Trial-by-trial review of a nanobody against a bacterial beta flower domain protein

The target is a 4-fold beta flower domain-containing protein from Acidobacteriota, and the sequence used here may be only one domain of it. The binder is a nanobody, a single antibody domain that reaches its target mainly through three loops, CDR1, CDR2 and CDR3. Both chains are numbered sequentially from their first residue.

Target sequence: MERPLYDLNGQAVAYIADDGERTICLWNGLAVAYIDEQLDCYGWNGQCLGWIEGGVLFDDRGQGVGFLRAEYSTRLRSEPGRQAKIVKRAKHPKSPPCPRPARPRGNSHLPLIDFLKAGAIDRA

Starting binder sequence: QVQLAESGGGLVQPGGSLRLSCSASGGNFRDYVMGWYRQAPGKQRELVASISGGGGGRTNYADSVKGRFTISRDNVEKRVYLEMNNLKPEDTAVYYCNARGLFDSYWGQGTQVTVSS

Computed backbone of the complex, before any changes:
């Protein structure tokens, strides 16, 4: 099952593809990011965007920006149908990983969709 | 659910060696980044070493232990190891095994390592 990635309002805006590479696709099928073997979140453009810990996606400031576990929201919005996946381009080489703060620093004001689009190679 | 149990701690003289072991049960072991953390009294818990489950088991080490400590894992027996060589008094701490996945994270109870002349 390709698990949704929810924004802080409970809207699924992306998902982790079942492609063996933990690709993060937007709902329109565009690959924009992935989760590496150390649980860092990298854009397709190689930029470290953040990391996943305990089912929460954190930005590079340590603020929560999305989540993988439906249980983290008391109210999830309905999911529209997903579009077909767009053919993936080659990933850019990774930048150095984000520093991780010792403690979470609350919730991000950046919408998850904008956070993920920062990882795209293609123009938004 | 993953349960972790550490062993192999003890008292050792400076320059000595110890091998820590952590057994894991439950869950799919290959899905977890396994790690060793340590915490000395009055200090924050710090990463010592980690090893991923995929991609040939990529490793990461704290600068303070590079060249002296080696992390490894056995995916068949569901164990992770920390070989500690050339131990120094500053290595004295409780060492914790950790399993980190996409959705969850688990900790062992810890094993004491004491390096004292």

The site on the target combines a greasy patch with a charged rim. Strand residues I16, I35, L39 and I52 supply most of the greasy surface, with L68 beside them on a loop. Around them lie the positive residues R3, R22, R69 and K94 and the negative residues D36, E37, E53 and E71, while G54 and G55 offer exposed backbone. In the starting design, CDR1 places V33 against target Q38 and L39. In CDR2, S52 touches E37, and R58 forms a salt bridge with E37 and a backbone hydrogen bond to Q38, although target K94 is a like charge nearby. CDR3 covers the rest: R100 lies on L39 but close to the target's own R100, L102 fills the greasy patch, and F103 rests on R3, L68 and R69. All structures here are computed models, and whether each change helps, hurts or leaves binding alone was likewise judged by computation, not measured.

Trial 1 changes two CDR3 residues of the starting design. Given R100->M/L102->M, the variant is expected to fall short of the best design so far in binding the target. Before the change, binder R100 lies on L39, and L102 touches R22, I35, I52 and L68 while sharing a backbone hydrogen bond with G55. With both methionines, the model settles on no reliable arrangement, so no new contacts can be read. Methionine is greasy too, so loss of greasiness at 102 cannot be the reason, and the pair cannot be separated. The starting design stays in place.

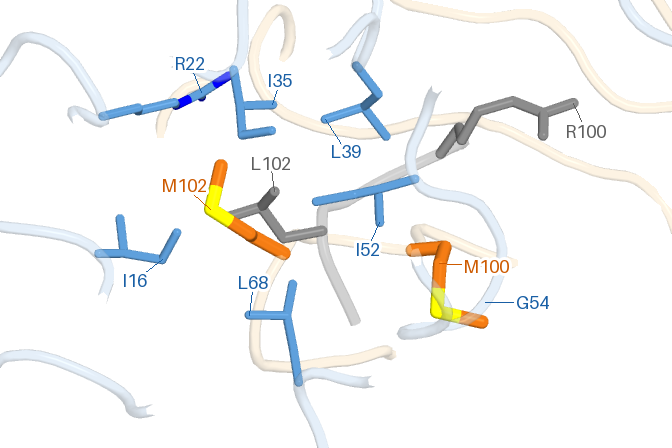
Close-up of R100->M/L102->M, with the old side chains gray, the new ones orange and the target's residues, including R22, I35, L39 and I52, blue. The close-ups each come from a single predicted structure, whose polar contacts are dashed; the text counts only contacts that most of the models share.

Trial 2 again works in CDR3. In comparison to the best design so far, the binder carrying L102->V/F103->V shows a predicted gain in affinity for the target. V102 keeps R22, I52 and the backbone hydrogen bond with G55, but gives up I35 and L68. V103 still touches R3 and L68, adds G55, and keeps its backbone hydrogen bond to R69. Binder R58 also comes to rest on Q38. Perhaps the smaller greasy side chains suit this surface better, though neither mutation is tested alone. Both are carried forward.

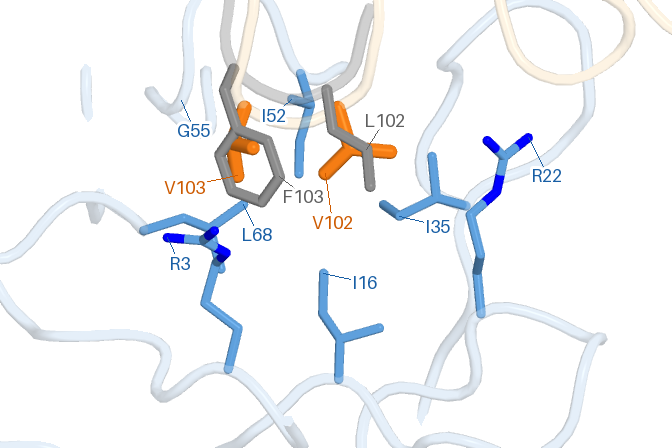
Close-up of L102->V/F103->V beside target residues R3, R22, I35, I52, G55 and L68.

Trial 3 pairs a CDR2 mutation with one in CDR3. Predicted binding after R58->S/V103->E is about on par with that of the best design so far. S58 replaces the arginine's packing on Q38 with hydrogen bonds to E37 and Q38. E103 forms a salt bridge with R3 and stays on L68, but the backbone hydrogen bond to R69 goes. Elsewhere, binder R100 reaches E53 and G101 pairs with the backbone of G54. The new polar contacts may simply offset what is lost. The design is not carried forward.

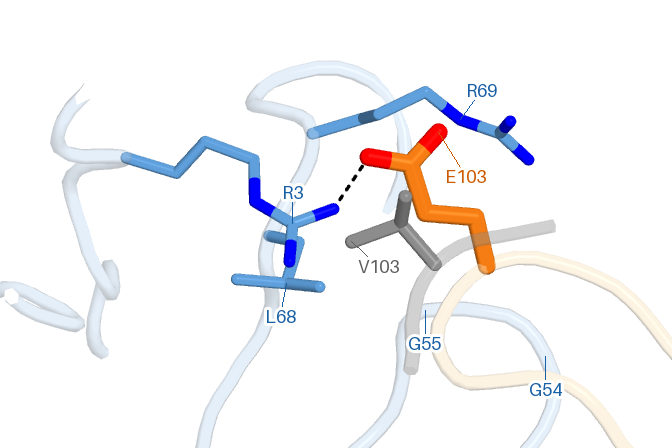
Close-up of V103->E beside target residues R3, G54, G55, L68 and R69.

Trial 4 returns to the same two positions. Scored by computation: R58->Q/V103->G. Predicted verdict: roughly neutral. Q58 stays on Q38 and adds a hydrogen bond to it. G103 has no side chain to offer, and only grazes R3, G54, G55, L68 and R69. The added hydrogen bond may compensate for the lost valine, but the pair hides each mutation's share. The best design so far is unchanged.

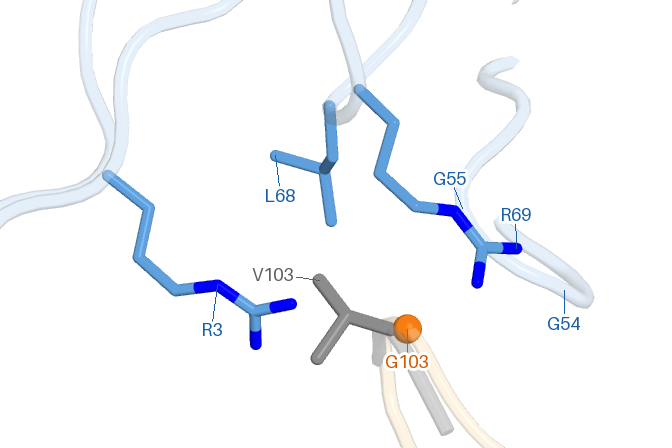
Close-up of V103->G beside target residues R3, G54, G55, L68 and R69.

Trial 5 swaps one positive residue for another in CDR3. Given R100->K, the variant is expected to surpass the best design so far in binding the target. The arginine sits near the target's R100, a like charge. The lysine instead forms a salt bridge with E53, and the clash of like charges no longer appears. Trading a repulsion for an attraction is a likely reason, and here a single mutation accounts for the whole change. K100 is carried forward.

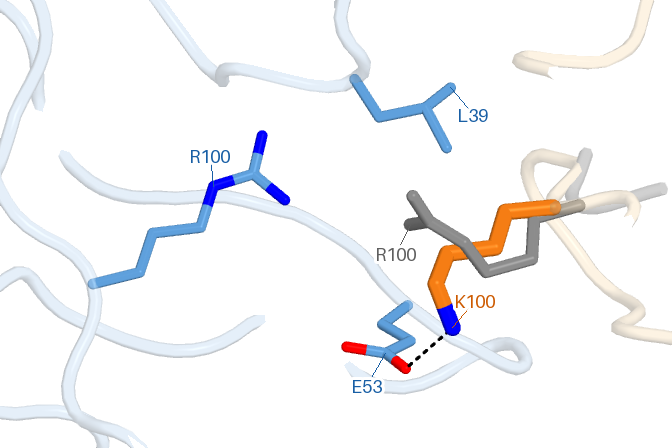
Close-up of R100->K beside target residues L39, E53 and R100.

Trial 6 turns to the next CDR3 residue, a glycine. In comparison to the best design so far, the binder carrying G101->W shows a large predicted loss of affinity for the target. G101 only grazes L39 and G54, so it gives little side-chain contact to lose. With tryptophan there, the model finds no dependable binding arrangement. The likely problem is bulk in a spot that had held almost none. The mutation is dropped.

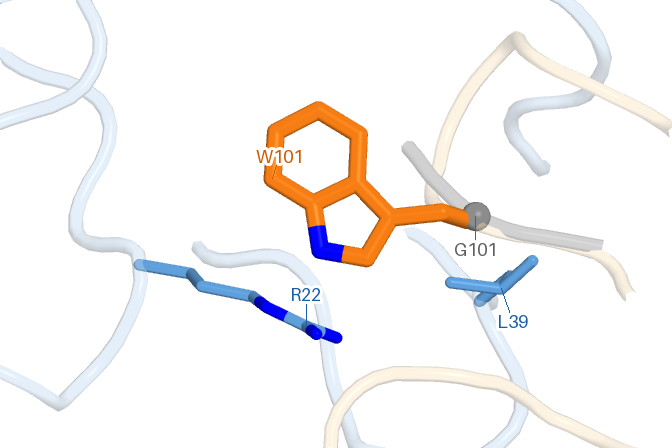
G101->W laid onto the earlier design's pose, beside target residues R22 and L39.

Trial 7 puts a long, charged side chain at the same glycine. Predicted binding after G101->K is far worse than that of the best design so far. The light touch on L39 and G54 again gives way to no trustworthy arrangement. Since lysine and tryptophan differ in chemistry but both add size, size is the simpler suspect. The glycine stays.

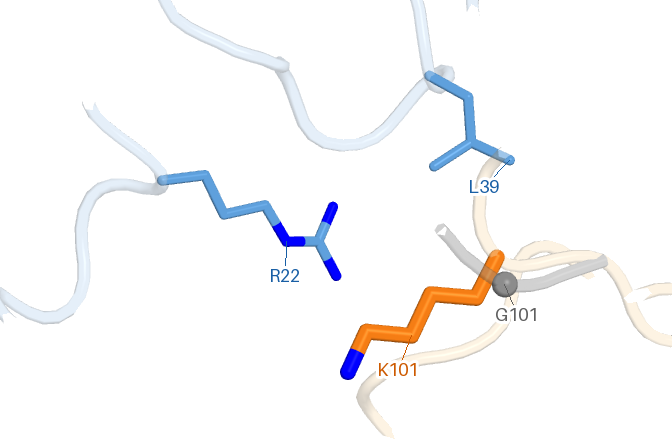
G101->K laid onto the earlier design's pose, beside target residues R22 and L39.

Trial 8 trims the greasy CDR3 residue next door. Scored by computation: V102->A. Predicted verdict: a large loss. V102 touches R22, I35 and I52 and shares a backbone hydrogen bond with G55, whereas the alanine variant gives no reliable arrangement. Alanine is still greasy but smaller, so it probably covers too little of the patch. V102 remains.

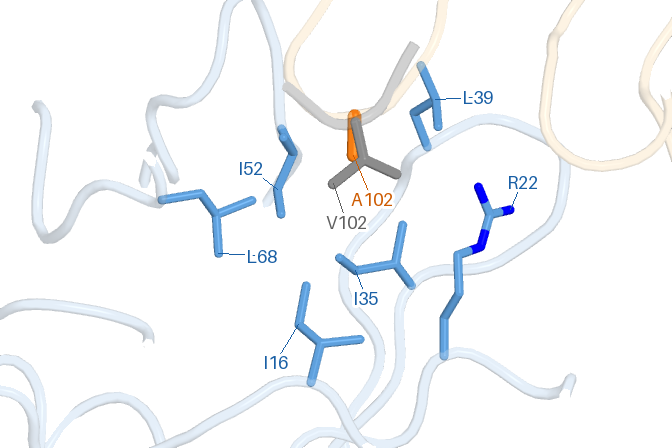
Close-up of V102->A beside target residues I16, R22, I35, L39, I52 and L68.

Trial 9 combines two CDR3 mutations. Given G101->R/V103->F, the variant is expected to fall far short of the best design so far in binding the target. Before it, G101 grazes L39 and G54, while V103 touches R3, L68 and R69 and has a backbone hydrogen bond to R69. Afterward, neither residue has a dependable position. Arginine adds bulk at 101, as lysine did, but the phenylalanine's part is unknown. Neither is kept.

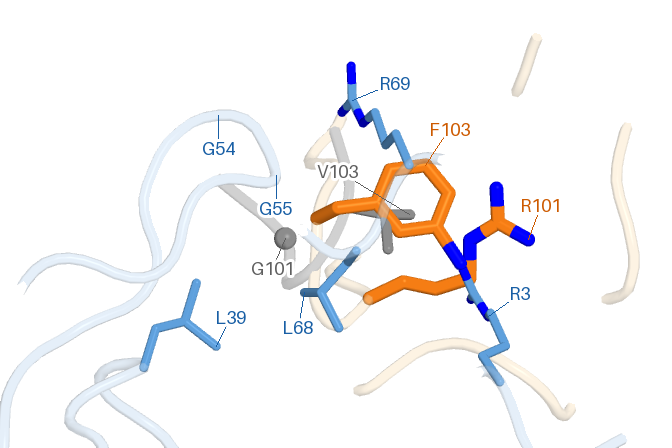
Close-up of G101->R/V103->F beside target residues R3, L39, G54, G55, L68 and R69.

Trial 10 keeps the phenylalanine but uses a much smaller residue at 101. In comparison to the best design so far, the binder carrying G101->S/V103->F shows a large predicted loss of affinity for the target. The same contacts are at stake, and once more the model commits to no arrangement. Either even a small side chain is too much at 101, or the phenylalanine is at fault; this pair cannot say which. The best design so far stands.

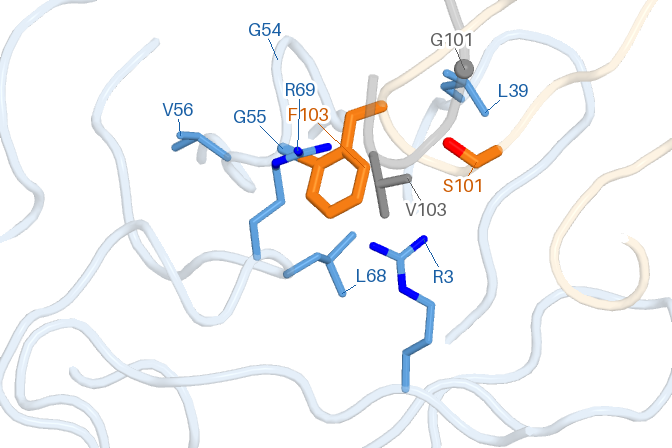
Close-up of G101->S/V103->F beside target residues R3, L39, G54, G55, V56, L68 and R69.

Trial 11 moves to a glycine in CDR2. Predicted binding after G53->L is better than that of the best design so far. G53 only grazes E37. L53 lies against R22 and E37 and shares a backbone hydrogen bond with E37. There are costs: D31 in CDR1 loses a backbone hydrogen bond to R22, V102 leaves R22, and V103 loses its backbone hydrogen bond to R69. G101 gains one with the backbone of G54. The added greasy surface plausibly outweighs the losses, and L53 is carried forward.

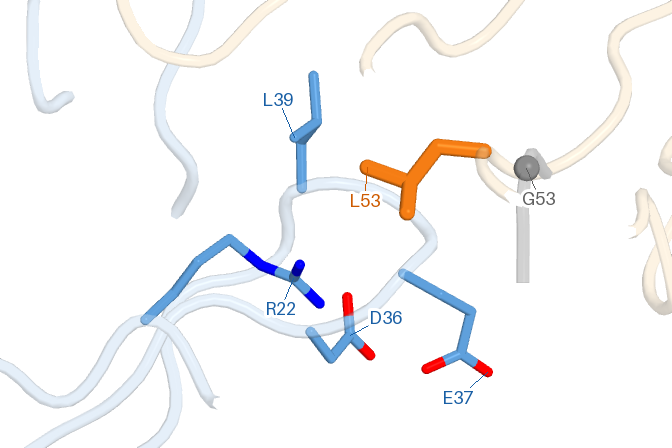
Close-up of G53->L beside target residues R22, D36, E37 and L39.

Trial 12 joins CDR2 and CDR3 again. Scored by computation: R58->H/G101->K. Predicted verdict: a large loss. R58 has its salt bridge with E37 and rests on Q38, with K94 nearby, and G101 pairs with the backbone of G54. None of this can be traced in the variant, which has no reliable arrangement. G101->K was just as damaging alone, so it may be enough to explain the result, leaving histidine at 58 unjudged. Both are dropped.

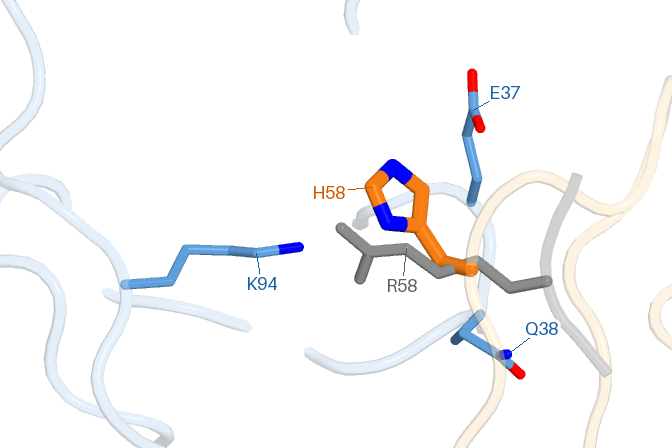
Close-up of R58->H beside target residues E37, Q38 and K94.

Trial 13 changes one residue in CDR2 and one in CDR3. Given G57->E/D104->Y, the variant is expected to surpass the best design so far in binding the target. Neither G57 nor E57 holds a steady contact with the target. D104 only grazes G54 and G55, whereas Y104 lies against R69, and V103 joins it there. In exchange, G101 loses its hydrogen bond with G54 and V102 leaves I52. An aromatic ring beside a positive arginine is a plausible source of the gain, but E57 was not tested apart from it. Both are carried forward.

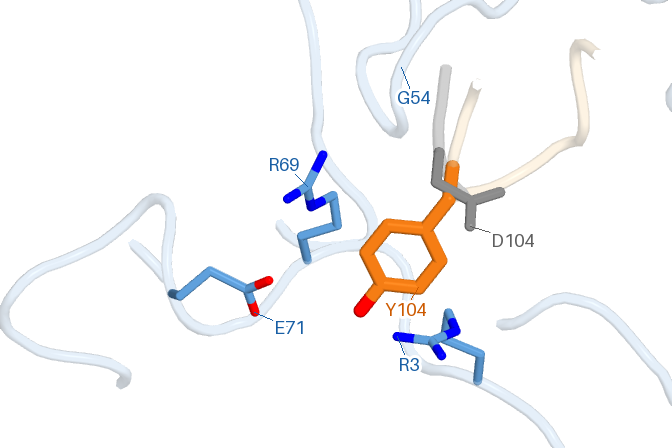
Close-up of D104->Y beside target residues R3, G54, R69 and E71.

Trial 14 enlarges a small CDR2 residue. In comparison to the best design so far, the binder carrying S52->H shows a large predicted loss of affinity for the target. S52 sits against E37; with histidine, no dependable arrangement emerges. The larger ring may not fit where serine does. S52 stays.

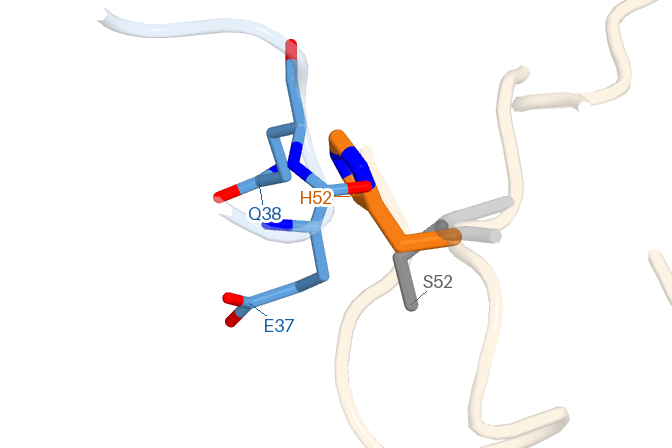
S52->H laid onto the earlier design's pose, beside target residues E37 and Q38.

Trial 15 removes two serine side chains, one in CDR2 and one in CDR3. Predicted binding after S52->G/S105->G is worse than that of the best design so far. G52 merely grazes E37 and Q38, where serine had a firmer hold on E37. S105 had only grazed G54, and G105 has no steady contact. The weaker hold on E37 may matter more, but the two are not separated. Both serines remain.

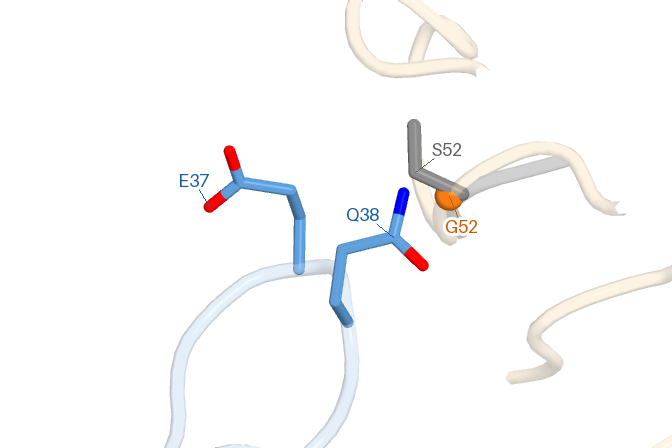
Close-up of S52->G beside target residues E37 and Q38.

Trial 16 replaces two CDR3 residues that arrived in earlier gains. Scored by computation: K100->P/Y104->I. Predicted verdict: a large loss. K100 holds the salt bridge with E53 and Y104 lies on R69; the variant has no reliable arrangement. Proline cannot supply the positive charge, nor isoleucine the aromatic ring, though which loss weighs more is open. Neither is kept.

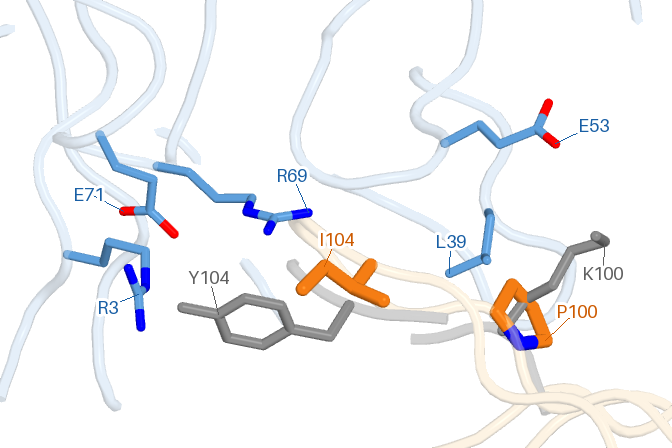
K100->P/Y104->I laid onto the earlier design's pose, beside target residues R3, L39, E53, R69 and E71.

Trial 17 places a positive charge at CDR3 position 103. Given V103->R, the variant is expected to fall short of the best design so far in binding the target. V103 touches R3 and R69 and shares a backbone hydrogen bond with G55. R103 keeps that bond and R3, but loses R69. G101 regains its bond with G54 and V102 returns to I52, yet these do not rescue the variant. Like charge against R3 is the probable cause. V103 stays.

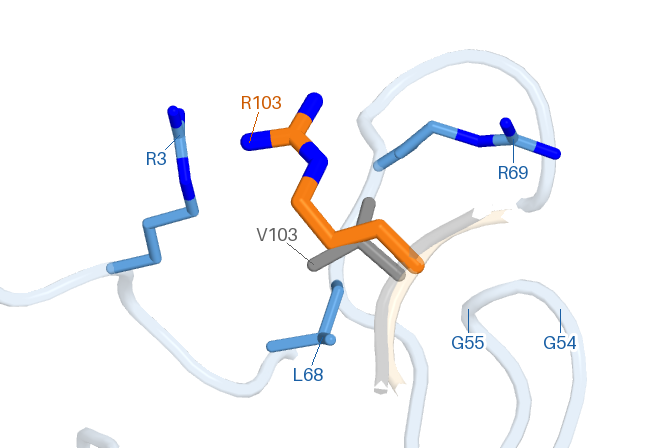
Close-up of V103->R beside target residues R3, G54, G55, L68 and R69.

Trial 18 pairs CDR1 with CDR3. In comparison to the best design so far, the binder carrying V33->L/V103->H shows a predicted loss of affinity for the target. L33 touches Q38 and L39 just as V33 did. H103 keeps R3 and the bond with G55, gains L68 and a backbone hydrogen bond to R69, but no longer packs against R69. G101 and V102 also regain contacts, with G54 and I52. The contacts do not explain the loss, and neither mutation is carried forward.

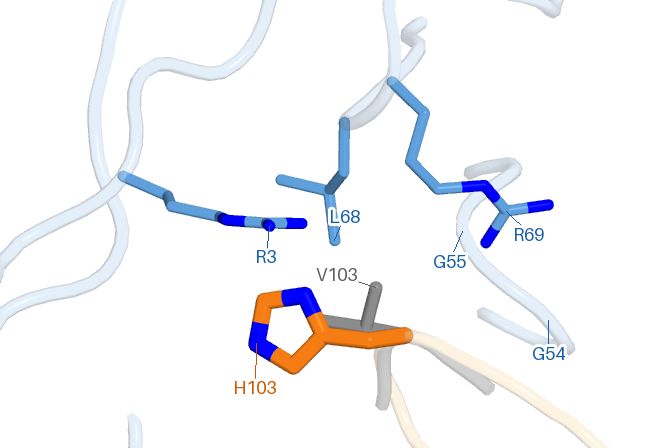
Close-up of V103->H beside target residues R3, G54, G55, L68 and R69.

The overall best is the design from trial 13, which carries G53->L, G57->E, R100->K, L102->V, F103->V and D104->Y. It is predicted to bind far better than the starting design.

Final binder sequence: QVQLAESGGGLVQPGGSLRLSCSASGGNFRDYVMGWYRQAPGKQRELVASISLGGGERTNYADSVKGRFTISRDNVEKRVYLEMNNLKPEDTAVYYCNAKGVVYSYWGQGTQVTVSS

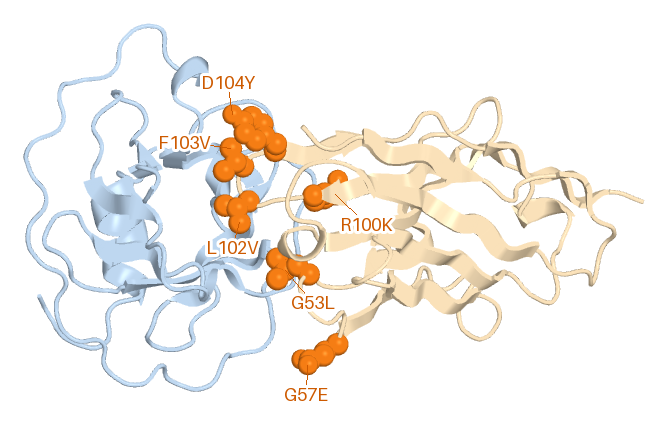
The whole final complex, with the target pale blue, the binder pale orange, and the side chains that differ from the start shown as orange spheres.

The predictions favor a binder that meets this target with a compact CDR3 and a firm CDR2 edge. At 100, they favor lysine, which can pair with E53 and was the better choice over arginine on its own. At 101, they favor glycine: lysine and tryptophan each failed alone, and arginine and serine failed in company. At 102, valine is preferred and alanine is too small, while methionine was tried only alongside another change. At 103, valine does well and arginine is best avoided near R3; glutamate and glycine came out about even when paired with changes at 58, and phenylalanine and histidine remain unresolved. At 104, tyrosine against R69 looks useful, though its gain came together with E57, whose own value is unknown.

In CDR2, leucine at 53 is favored for its hold on R22 and E37. Serine at 52 should stay, since histidine is predicted to be costly and glycine did poorly in a pair. Arginine at 58 reaches E37, but serine and glutamine may serve as well, as both held level in pairs. V33 in CDR1 covers Q38 and L39, and nothing tried improves on it. Above all, the predictions warn against adding bulk at 101 or 52, shrinking 102, or placing positive charge beside R3.